# Side-chain changes in a nanobody directed at a helical surface of EthD

The surface covered by the nanobody lay on the bacterial ethyl tert-butyl ether degradation protein EthD and was almost entirely helical. Acidic side chains flanked a small hydrophobic patch, which led through serines to a stretch presenting glutamine, arginine and leucine.

Target sequence: MIKLVMCVRRRPEMSRKEFQEYWRTHHGPLFQRFASAYKARRYVQSHTIDTPLNEDVRRSRGMSQEYDGVAEIWWESEEDFVDAISSAEGQRPRSVFLDDEAKFIDFSQSAAFFTQEHVLVKENG

Starting nanobody (VHH, 115 residues): QLQLVESGGGLVQAGGSMRLSCAASRNTTGDVVGWHRQAPGKQRELVAKILRTFTAYADSVKGRFTISRDNTKNTVYLQMNSLKVEDTAVYYCAAYDLVTLADYWGQGTQVTVSS

The two are predicted to dock like this:
């Protein structure tokens, strides 16, 4: 399994609440509809919550900024990802996702990278 | 803004080999470059594709065909071995630009496999 991590920031004209509402209620279902054609095995949105603890965590580490959320998308392999973005079946969902993302994500202020998970502490349930 | 020119097609006997070339007007390393074929009366089908070092093949050609690229020449090759009569088709080079989402197609080259 490989995972794409996207640390996302909202477009400057949107509030965080507007961004997160669009992401969950419009982009989320859009992704759900095409996930199988895109070969995505798992999709998770982590929405930044409004808590003073965010500043405390950043201040203790000298961090200057936060993101409005994190998207995580899993594929079985790099080959499956390449096939998803390069096949006739996957090209259309990819273009749909990119067009929709441009409506609410500031790409120039966001980050994306592939990761491999290493579970070091296991949770119950 | 991307031009693709196929070459290397022609007539070959069954069991023979042939190499197709797809010359691009610019570097295509970050694009999806593929070979498609269309036999008379059939729909166009993907044969092989390459993105950077990742390759994929249609089941009907696995083990017989190899796609490769030479980035110094902006050229993608299709090596076709153990050719069968059913491989007879017009072969098209295509590129998909992952940034602009545009498709580009060559004019095609005829491959004819005689029994």
């Amino acid at each position: 399994m490989i995972k794409l991590v996207m640390c996302v920031r909202r477009r400057p004209e949107m509030s965080r609440k507007e961004f997160q509402e669009y992401w969950r209620t419009h982009h989320g279902p859009l992704f759900q509809r095409f996930a199988s054609a895109y070969k995505a095995r798992r999709y998770v949105q982590s929405h930044t919550i409004d808590t003073p603890l965010n500043e405390d965590v950043r201040r203790s580490r000298g961090m200057s900024q936060e993101y409005d959320g994190v998207a995580e998308i899993w594929w079985e392999s790099e080959e499956d990802f390449v096939d998803a973005i390069s096949s006739a079946e996957g090209q259309r969902p990819r273009s749909v996702f990119l067009d929709d993302e441009a409506k609410f994500i500031d790409f120039s202020q966001s980050a994306a990278f592939f990761t491999q998970e290493h579970v070091l502490v296991k949770e119950n349930g | 803004q991307l031009q693709l020119v196929e070459s290397g097609g022609g007539l070959v006997q069954a069991g023979g080999s042939m190499r197709l070339s797809c010359a691009a007007s610019r570097n295509t390393t970050g694009d999806v470059v593929g070979w498609h074929r269309q036999a008379p009366g059939k729909q166009r089908e993907l044969v092989a594709k390459i993105l950077r070092t990742f390759t994929a093949y249609a089941d009907s050609v696995k083990g017989r065909f190899t796609i490769s690229r030479d980035n110094t020449k902006n050229t993608v090759y299709l090596q076709m071995n153990s050719l069968k009569v059913e491989d007879t088709a017009v072969y098209y080079c295509a590129a998909y630009d992952l940034v602009t989402l545009a498709d580009y197609w060559g004019q095609g080259t005829q491959v004819t496999v005689s029994s």

All structures and effects on binding described here were computed rather than measured, and are best read as plausible estimates. Residues are numbered sequentially along each chain, without an antibody numbering scheme.

In the starting design, V32 of CDR1 rested against target S86. In CDR2, K49 formed a salt bridge with target D83 and both packed against and hydrogen-bonded to target S86, while L51 lay on target V82 and F54 on target E78 and V82. In CDR3, Y96 met target Q91, L98 met target I85 and R94, and L101 met target S95 and L98. Each variant was made from the best design so far, termed the parent.

## A56V

Benchmarked against the starting design, the A56V variant ranked higher for predicted binding. Alanine at this CDR2 position had made no consistent contact, whereas valine packed against target E79 and D83. Binder K49 also gained packing against target D83, and binder Y96 against target S86. The added methyl groups probably filled space beside the carbon portions of the acidic side chains. The change was carried forward.

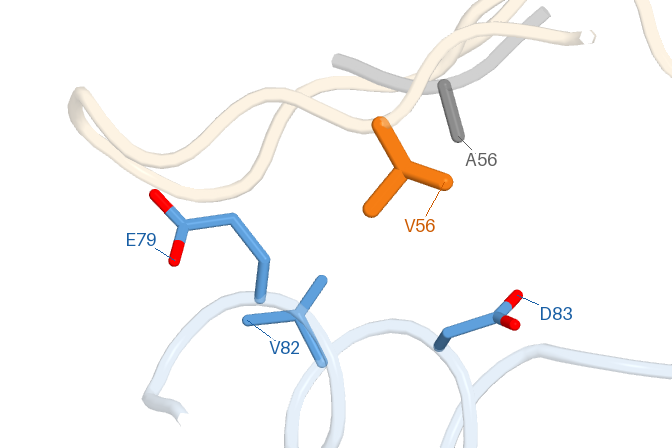
A56V beside target E79, V82 and D83, with the old side chain in gray, the new one in orange and target residues in blue. In every panel, a dashed line is a polar contact in that particular model; the description keeps to bonds found in a majority of the models.

## L51K

For mutant L51K, predicted binding to the target was greatly diminished. The CDR2 leucine had rested on target V82, and with lysine the nanobody could not be placed reliably. A plausible cause was the cost of bringing a charged group into a hydrophobic contact.

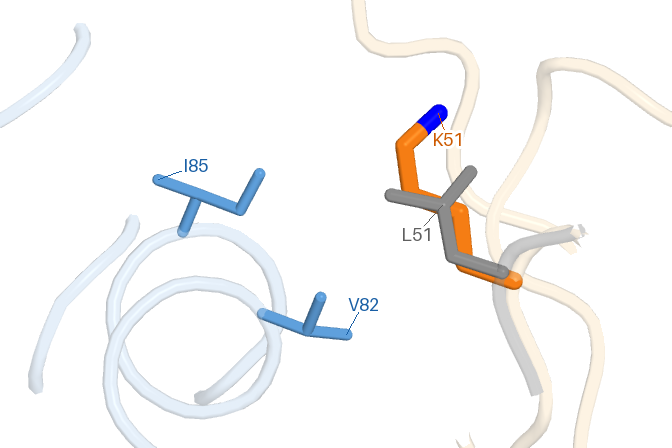
L51K with target V82 and I85.

## V32Y

In the presence of V32Y, modelled binding appeared much weaker. The compact CDR1 valine had sat against target S86, but the variant yielded no dependable model of the complex. Tyrosine may have been too large for the space between this loop and the target helix.

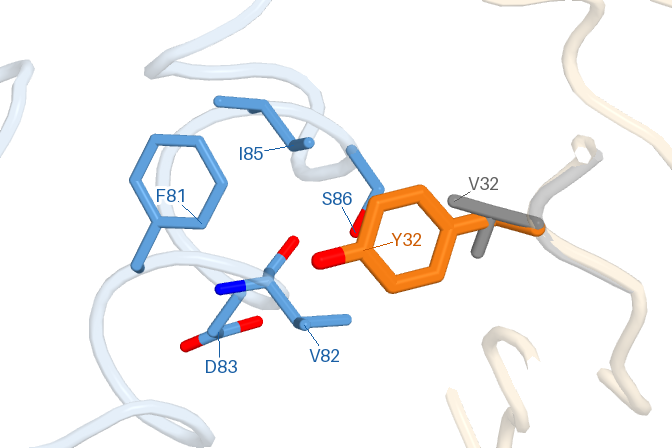
The V32Y variant superimposed on the parent's pose, with target F81, V82, D83, I85 and S86.

## K49H

Compared with the parent, the K49H variant ranked far lower for predicted binding. The CDR2 lysine had packed against target D83 and S86, forming a salt bridge with the former and a hydrogen bond with the latter. With histidine, the binding geometry was uncertain. Its shorter, rigid and mostly neutral side chain was presumably ill suited to reaching these partners.

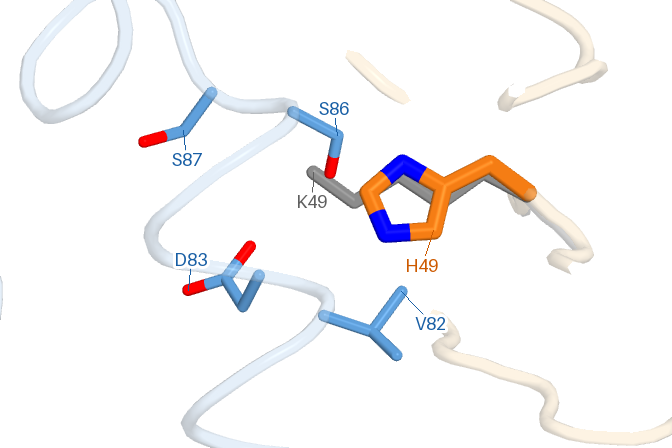
K49H with target V82, D83, S86 and S87.

## V56R

Mutant V56R showed diminished binding in the prediction. Arginine retained the packing against target D83 and added a salt bridge to it, but lost valine's contact with target E79. The packing of binder K49 against target D83 and of binder Y96 against target S86 also disappeared. Even beside acidic residues, a compact fit at this CDR2 position seemed more valuable than a complementary charge.

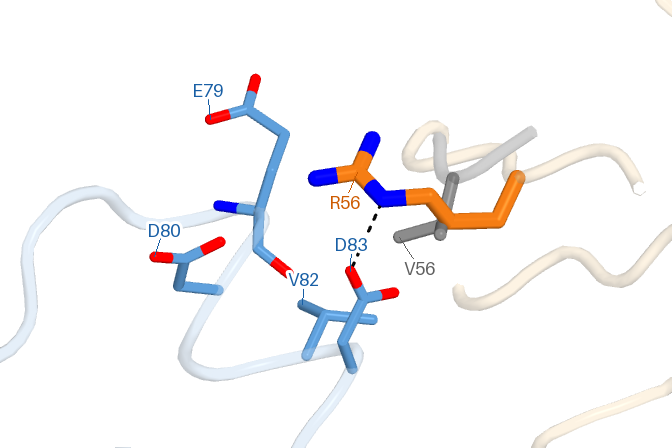
V56R with target E79, D80, V82 and D83.

## D103N

With D103N present, predicted binding appeared greatly enhanced. The CDR3 aspartate had only grazed target Q91, whereas asparagine formed a hydrogen bond with it. An amide is similar in size to a carboxylate but can donate as well as accept hydrogen bonds, and it costs less to remove from water. Either property may have contributed. The change joined A56V in the parent.

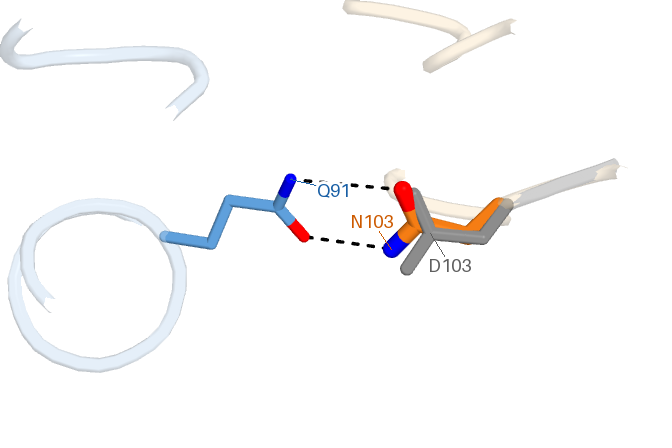
D103N with target Q91.

## F54Y

Set against this new parent, the F54Y variant ranked lower for computed binding. In the parent, the CDR2 phenylalanine lay against target E78. Tyrosine kept that contact, hydrogen-bonded to the same residue and also packed against target V82. These apparent gains did not explain the decline, and the change was not retained.

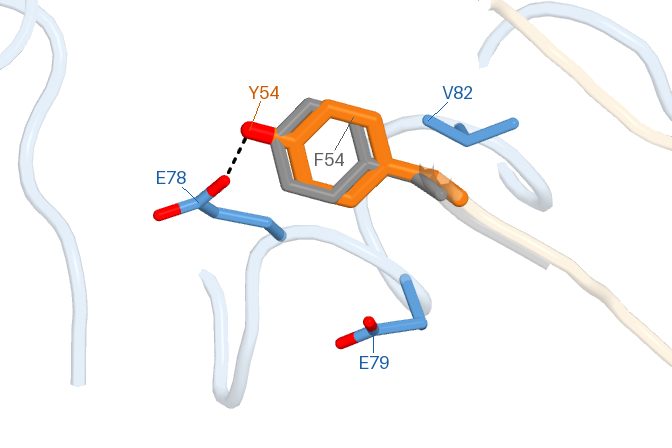
F54Y with target E78, E79 and V82.

## L98Y

In binder mutant L98Y, predicted binding was essentially preserved. The CDR3 leucine had packed against target I85 and made a backbone hydrogen bond to target R94. Tyrosine maintained both and added packing against R94. A backbone bond need not depend on the side chain, which may partly account for the tolerance. The parent kept leucine.

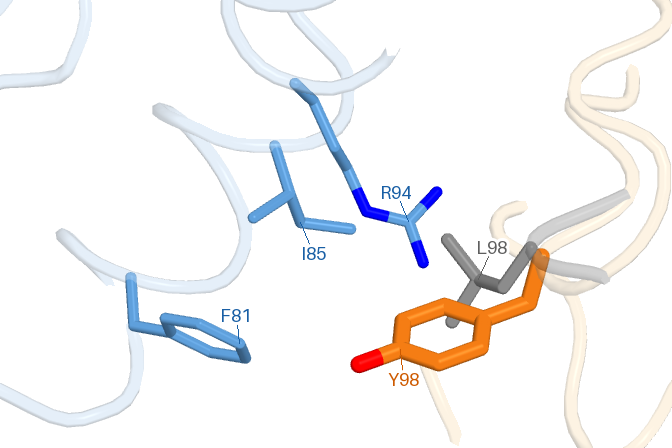
Binder L98Y with target F81, I85 and R94.

## Y96F

In the presence of Y96F, computed binding appeared diminished. Phenylalanine preserved the packing of this CDR3 ring against target S86 and Q91 but lost the hydrogen bond that tyrosine made to target R94 in this parent. Binder L101 also lost its packing against target L98. Since the side chains differ only by a hydroxyl, that group probably helped to position the loop.

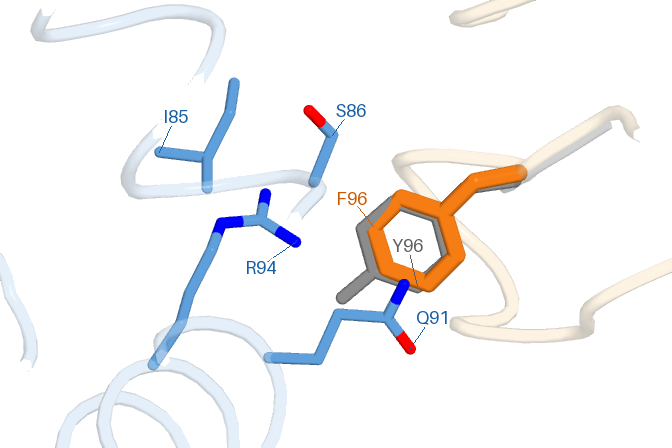
Y96F with target I85, S86, Q91 and R94.

## A102E

Benchmarked against the parent, the A102E variant ranked about equally for predicted binding. Neither alanine nor glutamate at this CDR3 position engaged the target consistently, so the added charge probably remained in solvent. Alanine was retained.

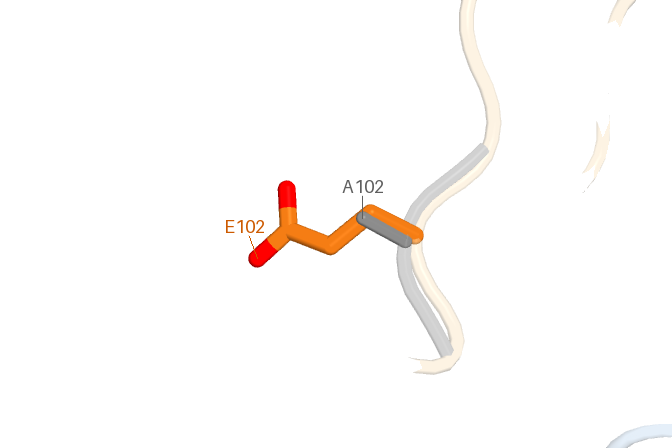
A102E, with no target residue near enough to be drawn.

## Y96K

For mutant Y96K, expected binding fell sharply. Tyrosine had supplied packing against target S86 and Q91 and a hydrogen bond to target R94, whereas lysine gave no trustworthy arrangement of the complex. Removing the ring while placing a positive charge near the target arginine was a likely cause.

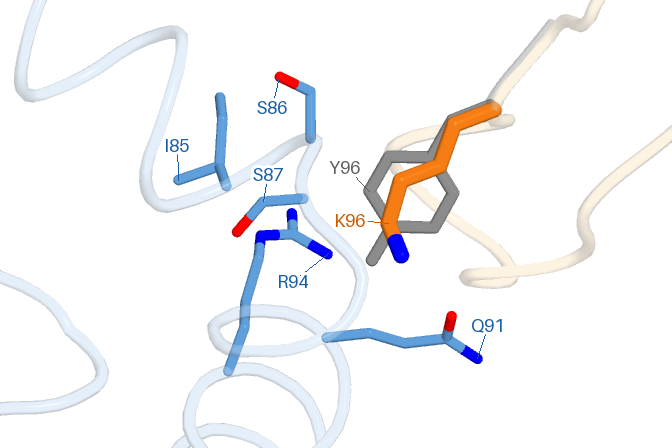
Y96K with target I85, S86, S87, Q91 and R94.

## F54V

With F54V in place, modelled binding appeared enhanced. Phenylalanine had packed only against target E78 in the parent, but the smaller valine lay against target E78, E79 and V82. Together with the tyrosine result, this suggested that a short, branched side chain let CDR2 fit the helix better than an aromatic ring did. The change was carried forward with A56V and D103N.

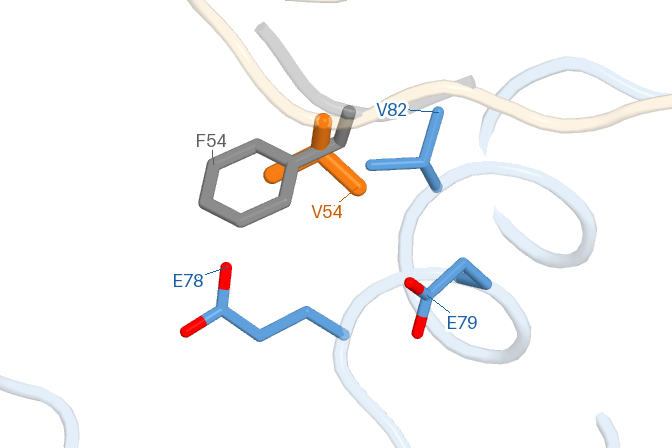
F54V with target E78, E79 and V82.

## T55R

Relative to the updated parent, the T55R variant ranked about level for predicted binding. Threonine and arginine alike merely brushed target E79, so the new positive charge in CDR2 produced no salt bridge. Packing between binder L101 and target L98 was lost without evident cost. The parent kept threonine.

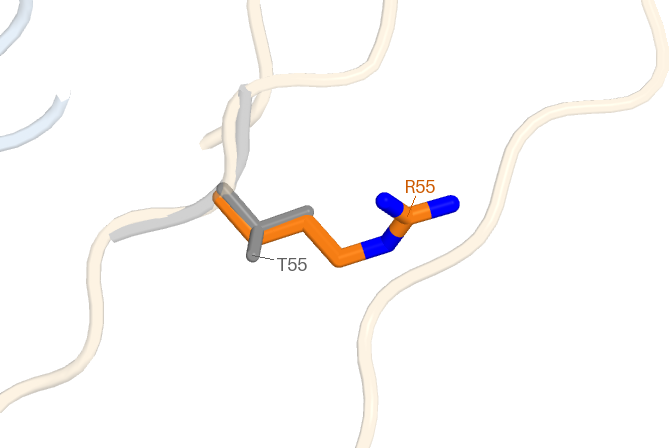
T55R, with no target residue close enough to appear.

## L98F

Binder mutant L98F left predicted binding about where it was. Like leucine, phenylalanine packed against target I85 and R94 and made the backbone hydrogen bond to R94. Binder Y96 gained a contact with target I85, without apparent benefit. As with tyrosine, a ring was accommodated at this CDR3 position but was not adopted.

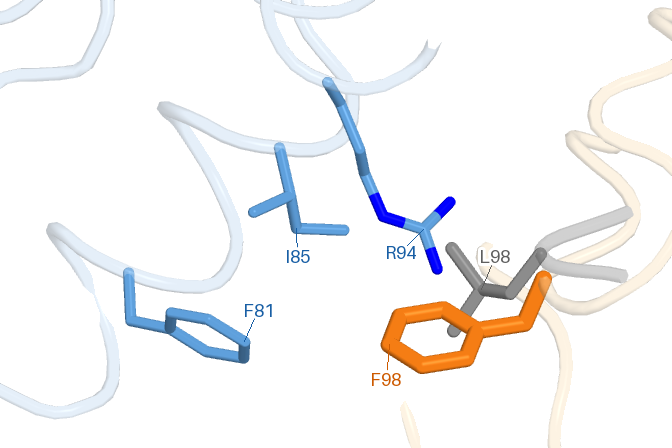
Binder L98F with target F81, I85 and R94.

## T53Q

In the presence of T53Q, modelled binding appeared unaffected. This CDR2 residue made no sustained contact with the target as either threonine or glutamine, which probably explained why a longer polar side chain mattered little. The change was not carried forward.

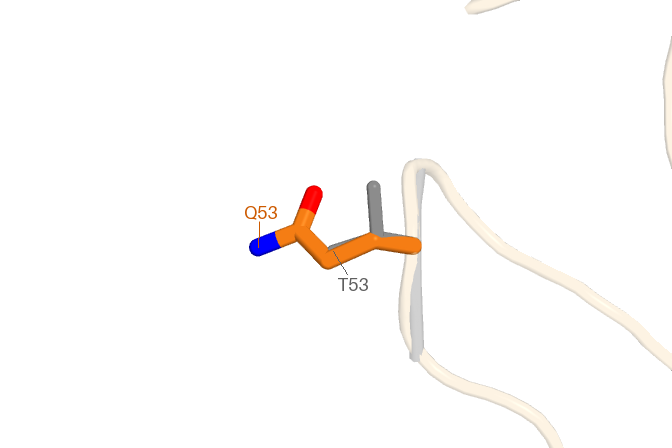
T53Q, with no target residue within drawing range.

## L51V

Compared with the parent, the L51V variant ranked lower for predicted binding. Both side chains lay against target V82, so the contacts alone did not account for the difference. Valine is shorter by a carbon and may have filled the space less completely. Its penalty was milder than that of lysine, consistent with a CDR2 site that favored both hydrophobicity and leucine's reach.

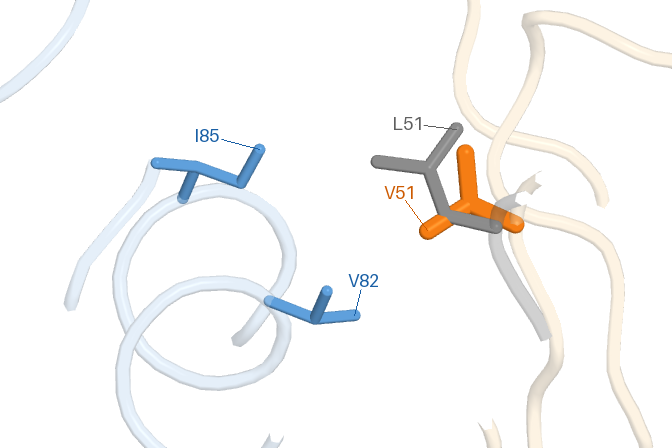
L51V with target V82 and I85.

## Y96N

For mutant Y96N, computed binding was diminished. In this parent, tyrosine packed against target S86 and Q91, whereas asparagine made only glancing contact with target I85, S86, Q91 and R94. The small amide offered polarity but apparently could not replace the broad surface of the ring.

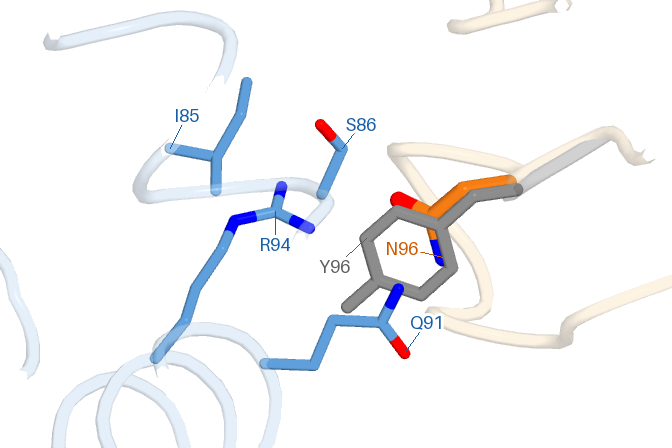
Y96N with target I85, S86, Q91 and R94.

## Y96E

With Y96E present, predicted binding appeared greatly diminished. Glutamate formed a salt bridge with target R94, but the packing against target S86 and Q91 was lost, as was that between binder L101 and target L98. Charges of either sign had thus incurred larger penalties than neutral replacements, suggesting that this CDR3 site needed an uncharged packing surface more than an ion pair.

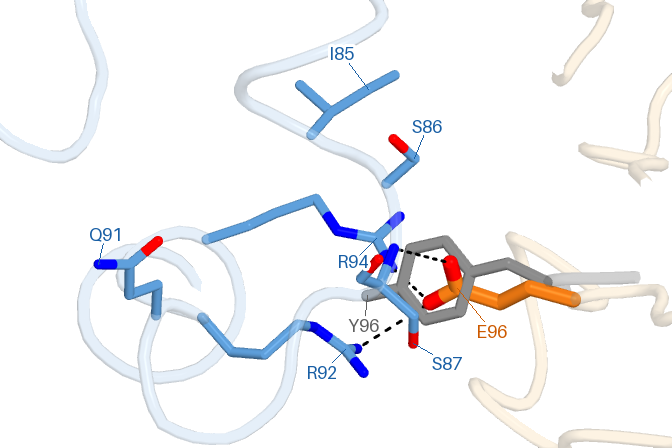
Y96E with target I85, S86, S87, Q91, R92 and R94.

## K49E

Benchmarked against the parent, the K49E variant ranked lower for predicted binding. Glutamate kept a hydrogen bond to target S86, but lysine's packing and salt bridge with target D83 gave way to a close approach of like charges. Binder V56 also lost its packing against D83. Repulsion probably contributed, yet histidine had incurred a larger penalty in an earlier parent, so a flexible side chain able to reach target S86 may have mattered alongside charge.

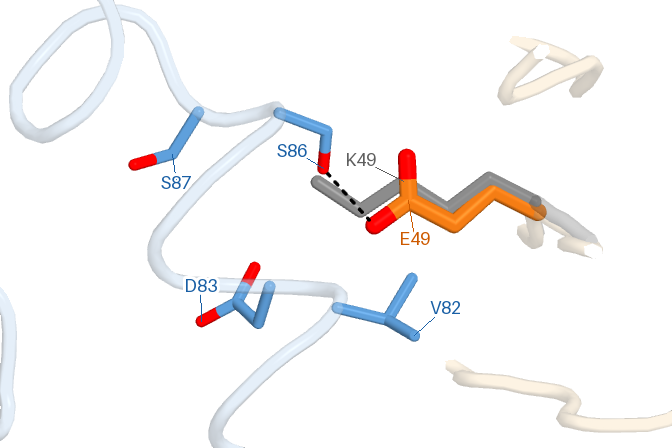
K49E with target V82, D83, S86 and S87.

## F54V/A56V/D103N and the preferences of the EthD surface

The best design overall carried F54V/A56V/D103N. It ranked far above the starting nanobody for predicted binding, and its interface was modelled with confidence.

Final sequence: QLQLVESGGGLVQAGGSMRLSCAASRNTTGDVVGWHRQAPGKQRELVAKILRTVTVYADSVKGRFTISRDNTKNTVYLQMNSLKVEDTAVYYCAAYDLVTLANYWGQGTQVTVSS

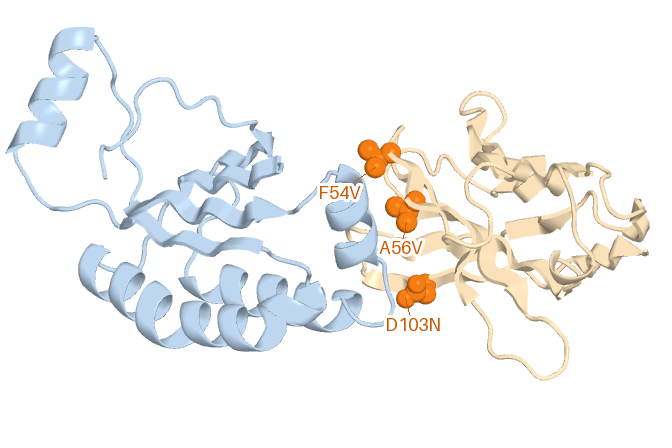
The final complex, with the target in pale blue, the binder in pale orange and the side chains changed by F54V/A56V/D103N as orange spheres.

Along the acidic helix, the predictions favored aliphatic packing from CDR2: compact valines at binder positions 54 and 56 over the patch formed by target E78, E79, V82 and D83, and leucine at 51 against target V82. They favored lysine at binder position 49, linking target D83 and S86, and the small valine at 32 beside target S86.

In CDR3, the predictions favored tyrosine at 96 against target S86 and Q91, and a neutral amide at 103 to hydrogen-bond with target Q91. Binder position 98 accepted leucine or an aromatic residue over target I85 and R94, while binder L101, which was never varied, covered target S95 and L98. Binder positions 53, 55 and 102 tolerated the changes tried.

The predictions disfavored aromatic bulk at binder positions 32 and 54, charge at 51, 56 and 96, smaller side chains at 51 and 96, and histidine or glutamate at 49. New salt bridges did not compensate for lost packing, so on this surface the predictions favored preserving a close fit over adding complementary charge.